The starting design was a 66-residue minibinder set against a carboxypeptidase regulatory-like domain-containing protein. The target sequence used here may represent only one domain of that protein.

Target sequence: MMNRIARVFVLLALFAAAGNAGAETLVREFSGSRSLDTAAFEVRAPWLIDWRVNSDFPQAMGIAVALVDAGTGVHKGRVLKTKSPGNGVRLIDESGSFRFKVDAAVANWRLKVIQLTEEEAELYTPVGGEADS

Starting binder: QDFNFNPDNITDEDFDRFLDTYQLRPLIKSPADYERMRRQFQLFLQAGGTPEEFYQRQRDIYQNLQ

The binder met the target with its second and third helices. Helix 2 lay along target residues E122 to V127, where a helix gives way to a loop. Binder residues D33, R36 and M37 gathered around target V127, and R36 also formed a salt bridge with target E122. Binder Q40 hydrogen-bonded to the side chain of that glutamate and to the target backbone at E122 and T125, while binder L43 rested on target L123.

On helix 3, binder R57 hydrogen-bonded to target Y124, and binder I61 lay against target Y124 and P126. Binder Y62 touched the same proline and bonded to the backbone of target V127. Binder D60 reached a target strand, hydrogen-bonding to N87 and pairing backbone to backbone with V89.

All structures and outcomes described here were computed by structure prediction, and none was measured. Each variant was compared with the template, meaning the best design up to that point.

## Variant 1: D60L

With D60L in helix 3, the binder was predicted to bind far more weakly. The aspartate had hydrogen-bonded to target N87 while lying against G88 and V89 on the same strand. Leucine is similar in size but has no side-chain oxygen to accept such a bond. Losing that polar contact may have mattered, although the variant could not be placed reliably enough to show what the leucine did. The edit was dropped.

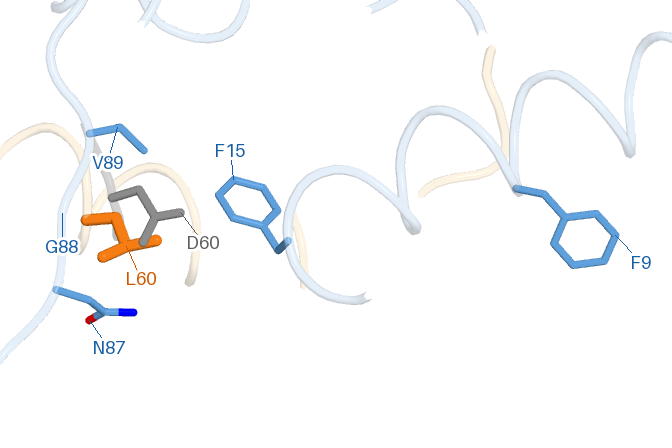
D60L is shown with target N87, G88 and V89, with the old side chain in gray, the new one in orange and target residues in blue. The close-ups each come from a single predicted structure, whose polar contacts are dashed; a bond that most other predictions lack is treated as absent in the text.

## Variant 2: Q63N

The predicted effect of Q63N, near the end of helix 3, was strongly negative. The glutamine had only grazed target W51, and asparagine offers the same amide on a side chain one carbon shorter. No dependable binding arrangement emerged, and so faint an original contact does not explain so large a loss. The starting design remained the template.

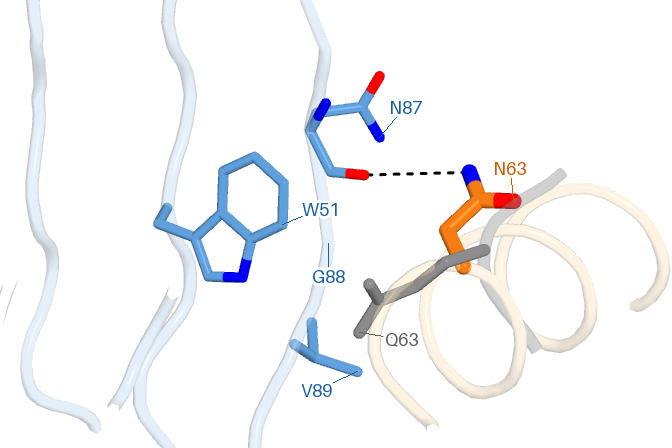
Q63N is shown beside target W51, N87, G88 and V89.

## Variant 3: A47M

A47M in helix 2 was predicted to boost binding. The alanine had made no lasting contact with the target, whereas the longer methionine reached target L123. The binder also shifted, bringing its F44 against L123 and its L43 against target E119. A flexible nonpolar side chain suits a leucine surface, so the gain plausibly came from fuller coverage of this target helix. The variant became the template.

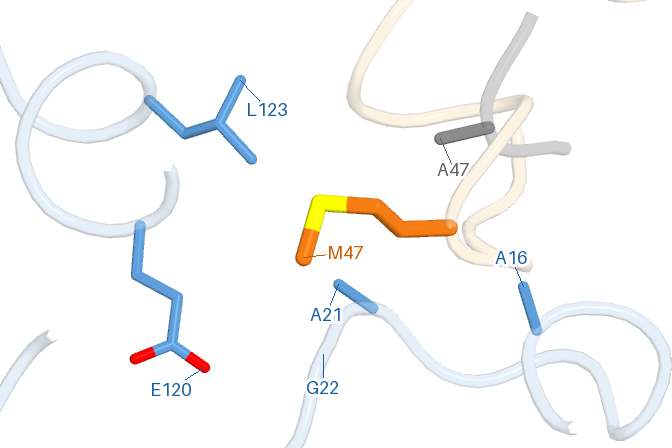
A47M is shown with nearby target residues, including E120 and L123.

## Variant 4: G48Y/R57D

Predicted binding was much weaker with G48Y/R57D. Binder G48 sat in a loop without a regular target partner, but in this template R57 formed a salt bridge with target E24 as well as its hydrogen bond to target Y124. Aspartate would put a negative charge near E24, and tyrosine might strain a loop shaped around glycine. The variant's placement was uncertain, and the effects of the two edits could not be separated. Neither was kept.

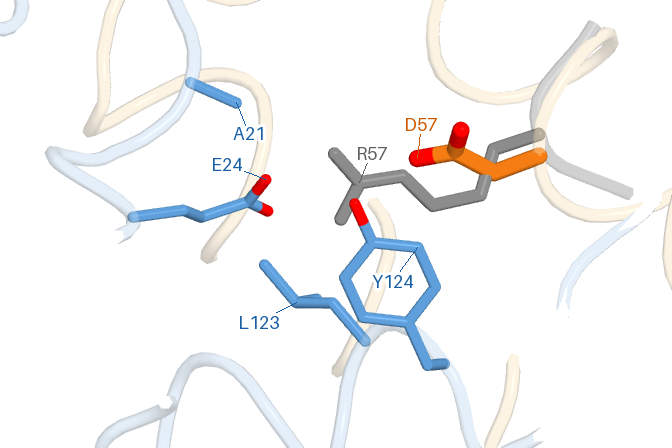
R57D is shown near target E24, L123 and Y124, with the variant laid onto the earlier design's pose.

## Variant 5: D60L

On the template carrying A47M, D60L was predicted to diminish binding. The aspartate had hydrogen-bonded to target N87 and leaned on target V89. The leucine merely rested against N87, and the binder moved. Nonpolar contact apparently did not repay the lost hydrogen bond, and D60 stayed.

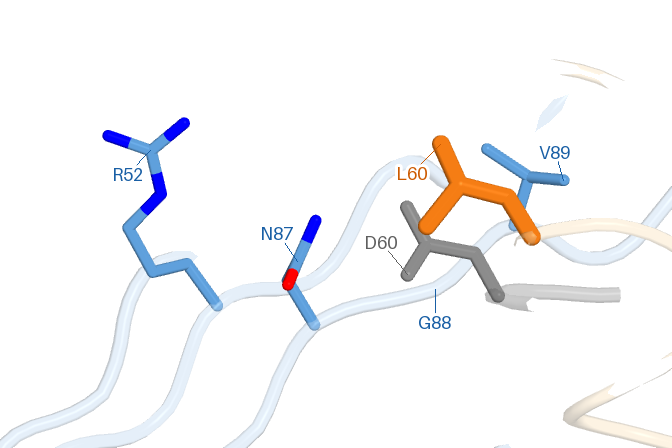
D60L is shown with target R52, N87, G88 and V89.

## Variant 6: L43E

L43E in helix 2 had a large negative predicted effect. The leucine had lain against target E119 and L123, and with glutamate in its place the binder found no convincing position. A likely reason is that the edit removed a nonpolar partner for L123 while bringing a negative charge close to target E119 and E122. It was discarded.

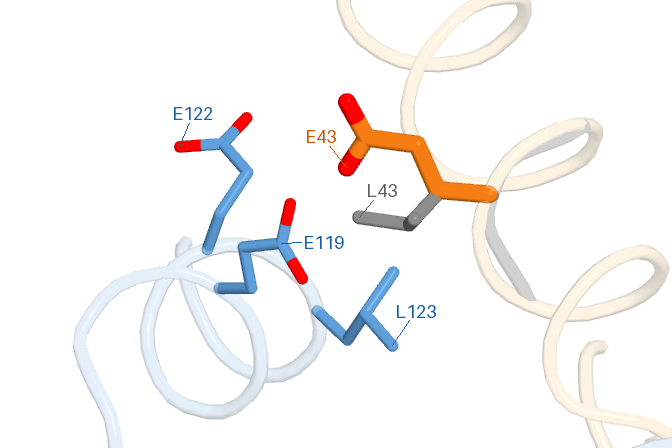
L43E is shown near target E119, E122 and L123, with the variant laid onto the earlier design's pose.

## Variant 7: K29N

K29N left predicted binding essentially unchanged. Neither lysine nor asparagine at this binder loop position made a sustained contact with the target, which fits the lack of an effect. The template kept K29.

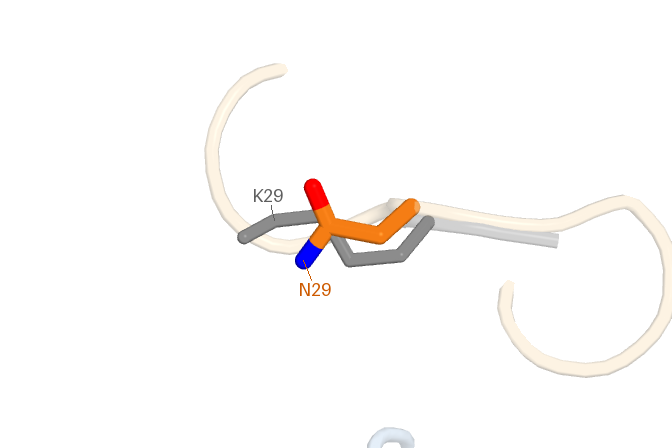
K29N is shown with no target residue close enough to be drawn.

## Variant 8: L43M

With L43M, the binder was predicted to bind about as tightly as the template. Methionine preserved the leucine's contacts with target E119 and L123 and also reached target E122, as the binder adjusted its position. Set beside L43E, this suggests that the site needed nonpolar character more than one exact shape. The added contact brought no clear benefit, so L43 was retained.

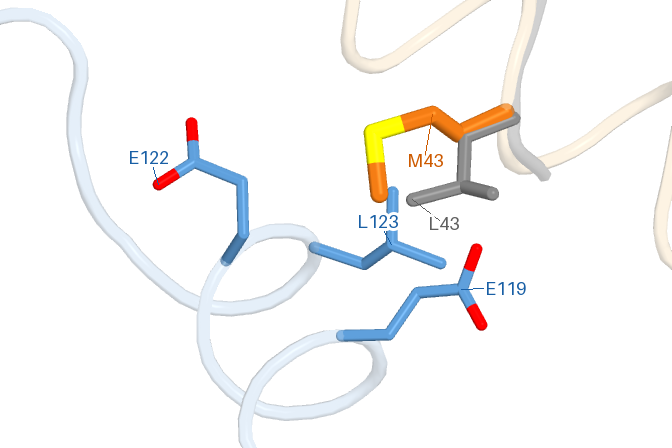
L43M is shown with target E119, E122 and L123.

## Variant 9: I61Y

I61Y in helix 3 was predicted to diminish binding sharply. The isoleucine had fitted against the rings of target Y124 and P126. Tyrosine is longer, with a rigid ring and a polar tip, and was perhaps too large for that space. This remains an inference, because the modelled complex was unreliable. The edit was not carried forward.

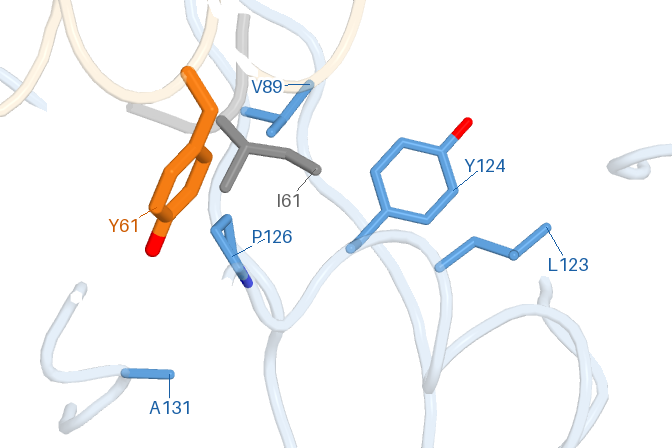
I61Y is shown among target residues including V89, Y124 and P126.

## Variant 10: R57V

The R57V variant was predicted to bind much more weakly. Valine still touched target Y124, but the arginine's hydrogen bond to that tyrosine and its salt bridge with target E24 were gone, and the binder shifted. Nonpolar contact alone therefore seemed insufficient here. Loss of arginine's reach and positive charge could also account for the result with G48Y/R57D. The template kept R57.

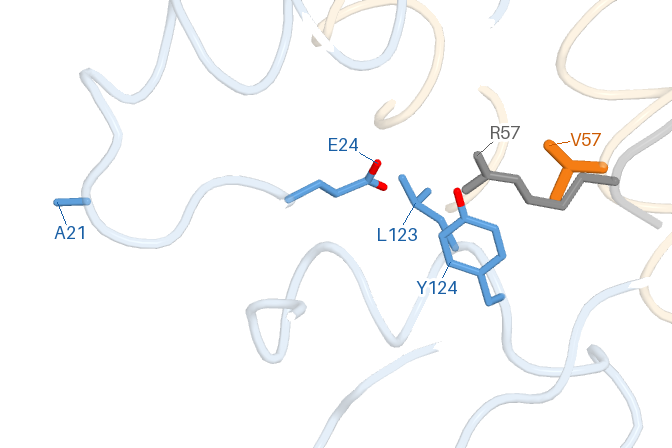
R57V is shown with target A21, E24, L123 and Y124.

## Variant 11: Q63N/N64G

Predicted binding was stronger with Q63N/N64G, near the end of helix 3. Binder Q63 had only brushed target N87, whereas N63 hydrogen-bonded to that residue's backbone and lay against target W51. Binder N64 had bonded to W51 and to the backbone of target V89, while G64 made only light contact with target W51, V79 and G88 to R90. Elsewhere, binder Y62 lost its contacts with target P126 and V127.

Glycine may have made room for the neighbouring asparagine to settle against the strand, which would fit the poor result for Q63N alone. However, that edit had been tested on an earlier template and N64G was never tested alone, so the credit belongs to the pair. Both edits joined A47M in the template.

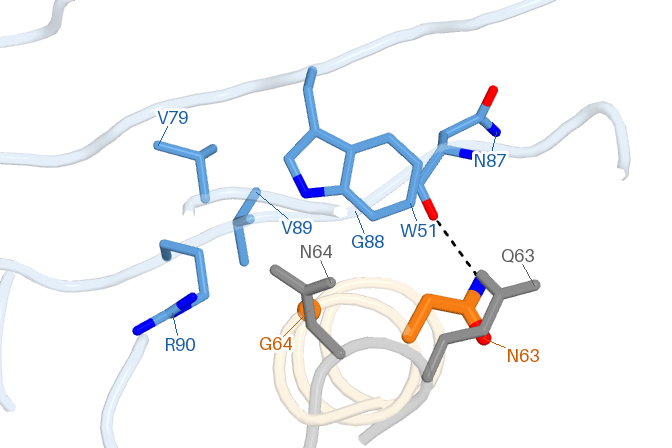
Q63N/N64G is shown with target W51, V79 and N87 to R90.

## Variant 12: L27Y/F44H

The predicted effect of L27Y/F44H was roughly neutral. In a binder loop, L27 had skimmed target V127 and G128, and Y27 skimmed only V127. In helix 2, histidine kept the phenylalanine's contact with target L123, as another flat ring might.

Elsewhere, binder R57 lost its bonds to target E24 and Y124 but came to rest on L123, which binder Q40 no longer touched. Binder D60 regained a hydrogen bond to target N87, and binder Y62 returned to target P126. These gains and losses may have cancelled out. Neither edit was adopted.

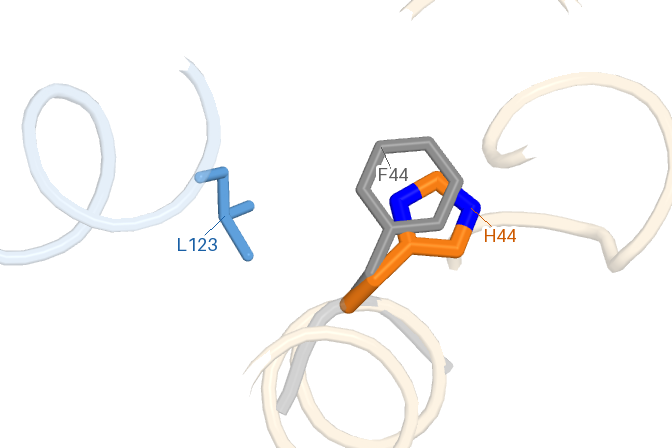
F44H is shown with target L123, with the old binder laid onto the new pose.

## Variant 13: L27Y/A32E

L27Y/A32E was predicted to diminish binding. Like the leucine before it, Y27 made only glancing contact with target V127 and G128. Position 32 in binder helix 2 had no consistent target partner as either alanine or glutamate. The contacts do not explain the loss, and the template stayed as it was.

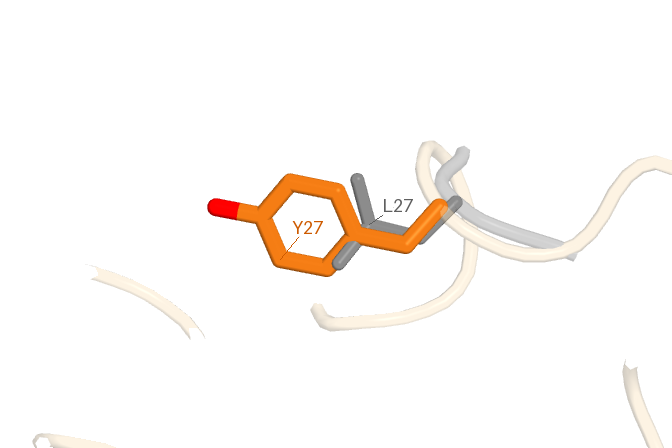
L27Y is shown with no target residue near enough to be drawn.

## Variant 14: L27Y/F41L

With L27Y/F41L, predicted binding was weaker. Y27 just reached target V127, and neither residue at position 41 in helix 2 engaged the target steadily. Even so, binder L43 lost contact with target E119, and binder N63 with target W51. The smaller side chain at 41 may have altered the binder's internal packing, but neither edit was tested alone, so the cause remained open. Both were dropped.

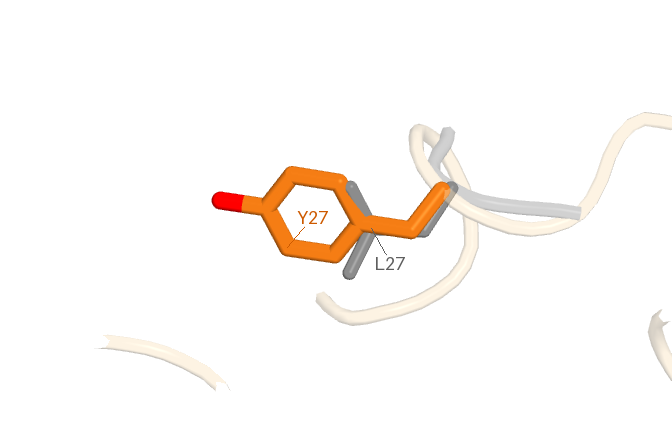
L27Y is shown in close-up, with no target residue within drawing range.

## Variant 15: Q40I

Q40I in helix 2 had a strongly negative predicted effect. The glutamine had hydrogen-bonded to the side chain of target E122 and to the target backbone at E122 and T125. Isoleucine's side chain can make none of these bonds, and it only grazed target E122, L123 and V127. The binder moved, and its R36 left V127 and picked up a bond to the T125 backbone. That apparently could not replace an amide able to both donate and accept hydrogen bonds. Q40 was retained.

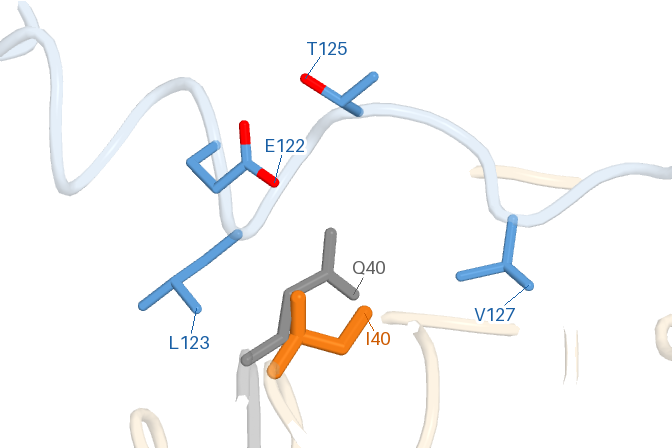
Q40I is shown with target E122, L123, T125 and V127.

## Variant 16: D60L

On the template carrying A47M/Q63N/N64G, D60L made little difference to predicted binding. Leucine kept the aspartate's contacts with target G88 and V89, including the backbone pairing with V89, and also touched target N87.

In this template, D60 lacked the hydrogen bond to N87 that it had made in both earlier ones. The leucine thus probably had less to disrupt, which illustrates how the cost of an edit can depend on the surrounding sequence. With no gain, the edit was not kept.

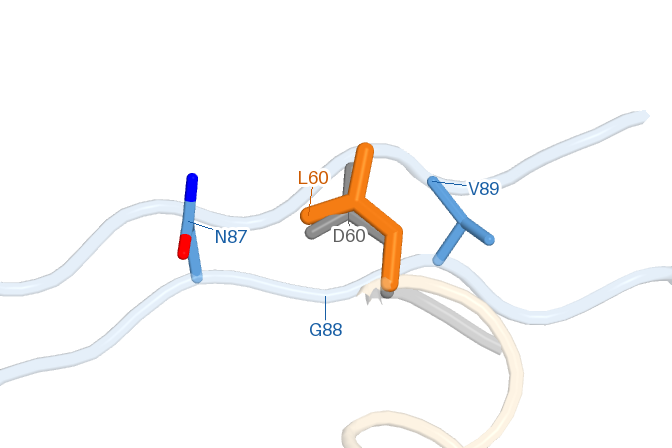
D60L is shown with target N87, G88 and V89.

## The final design and what the target favored

The best design was variant 11, carrying A47M/Q63N/N64G. It was predicted to bind far more tightly than the starting design, and its interface was modelled with confidence.

Final binder: QDFNFNPDNITDEDFDRFLDTYQLRPLIKSPADYERMRRQFQLFLQMGGTPEEFYQRQRDIYNGLQ

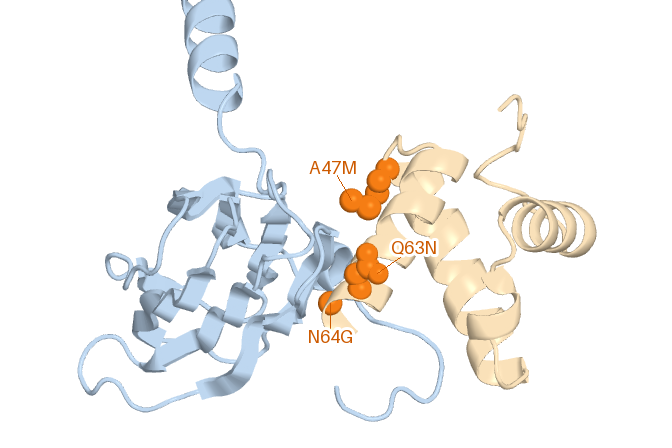
The whole final complex is shown with the target in pale blue, the binder in pale orange and the side chains that differ from the start as orange spheres.

On binder helix 2, the predictions favored a hydrogen-bonding glutamine at 40, facing target E122 and the nearby backbone, and nonpolar side chains around target L123. Leucine or methionine served at 43, with a ring beside it at 44. Methionine was favored over alanine at 47, although its own contact with L123 was not a steady part of the final interface. Binder D33, R36 and M37 covered target V127, and R36 paired with E122, but these positions were never varied.

On helix 3, the predictions favored arginine at 57 for target E24 and Y124, and a compact nonpolar isoleucine at 61 against target V89, Y124 and P126. Along target W51 and N87 to V89, they favored binder N63 and G64 together. Aspartate was the safer choice at 60, where leucine was tolerated only in the template that already lacked the bond from D60 to N87.

The binder changes that the predictions argued against were a negative charge at 43, a bulky ring at 61, asparagine at 63 without the neighbouring glycine, and branched nonpolar side chains in place of the polar Q40 and R57.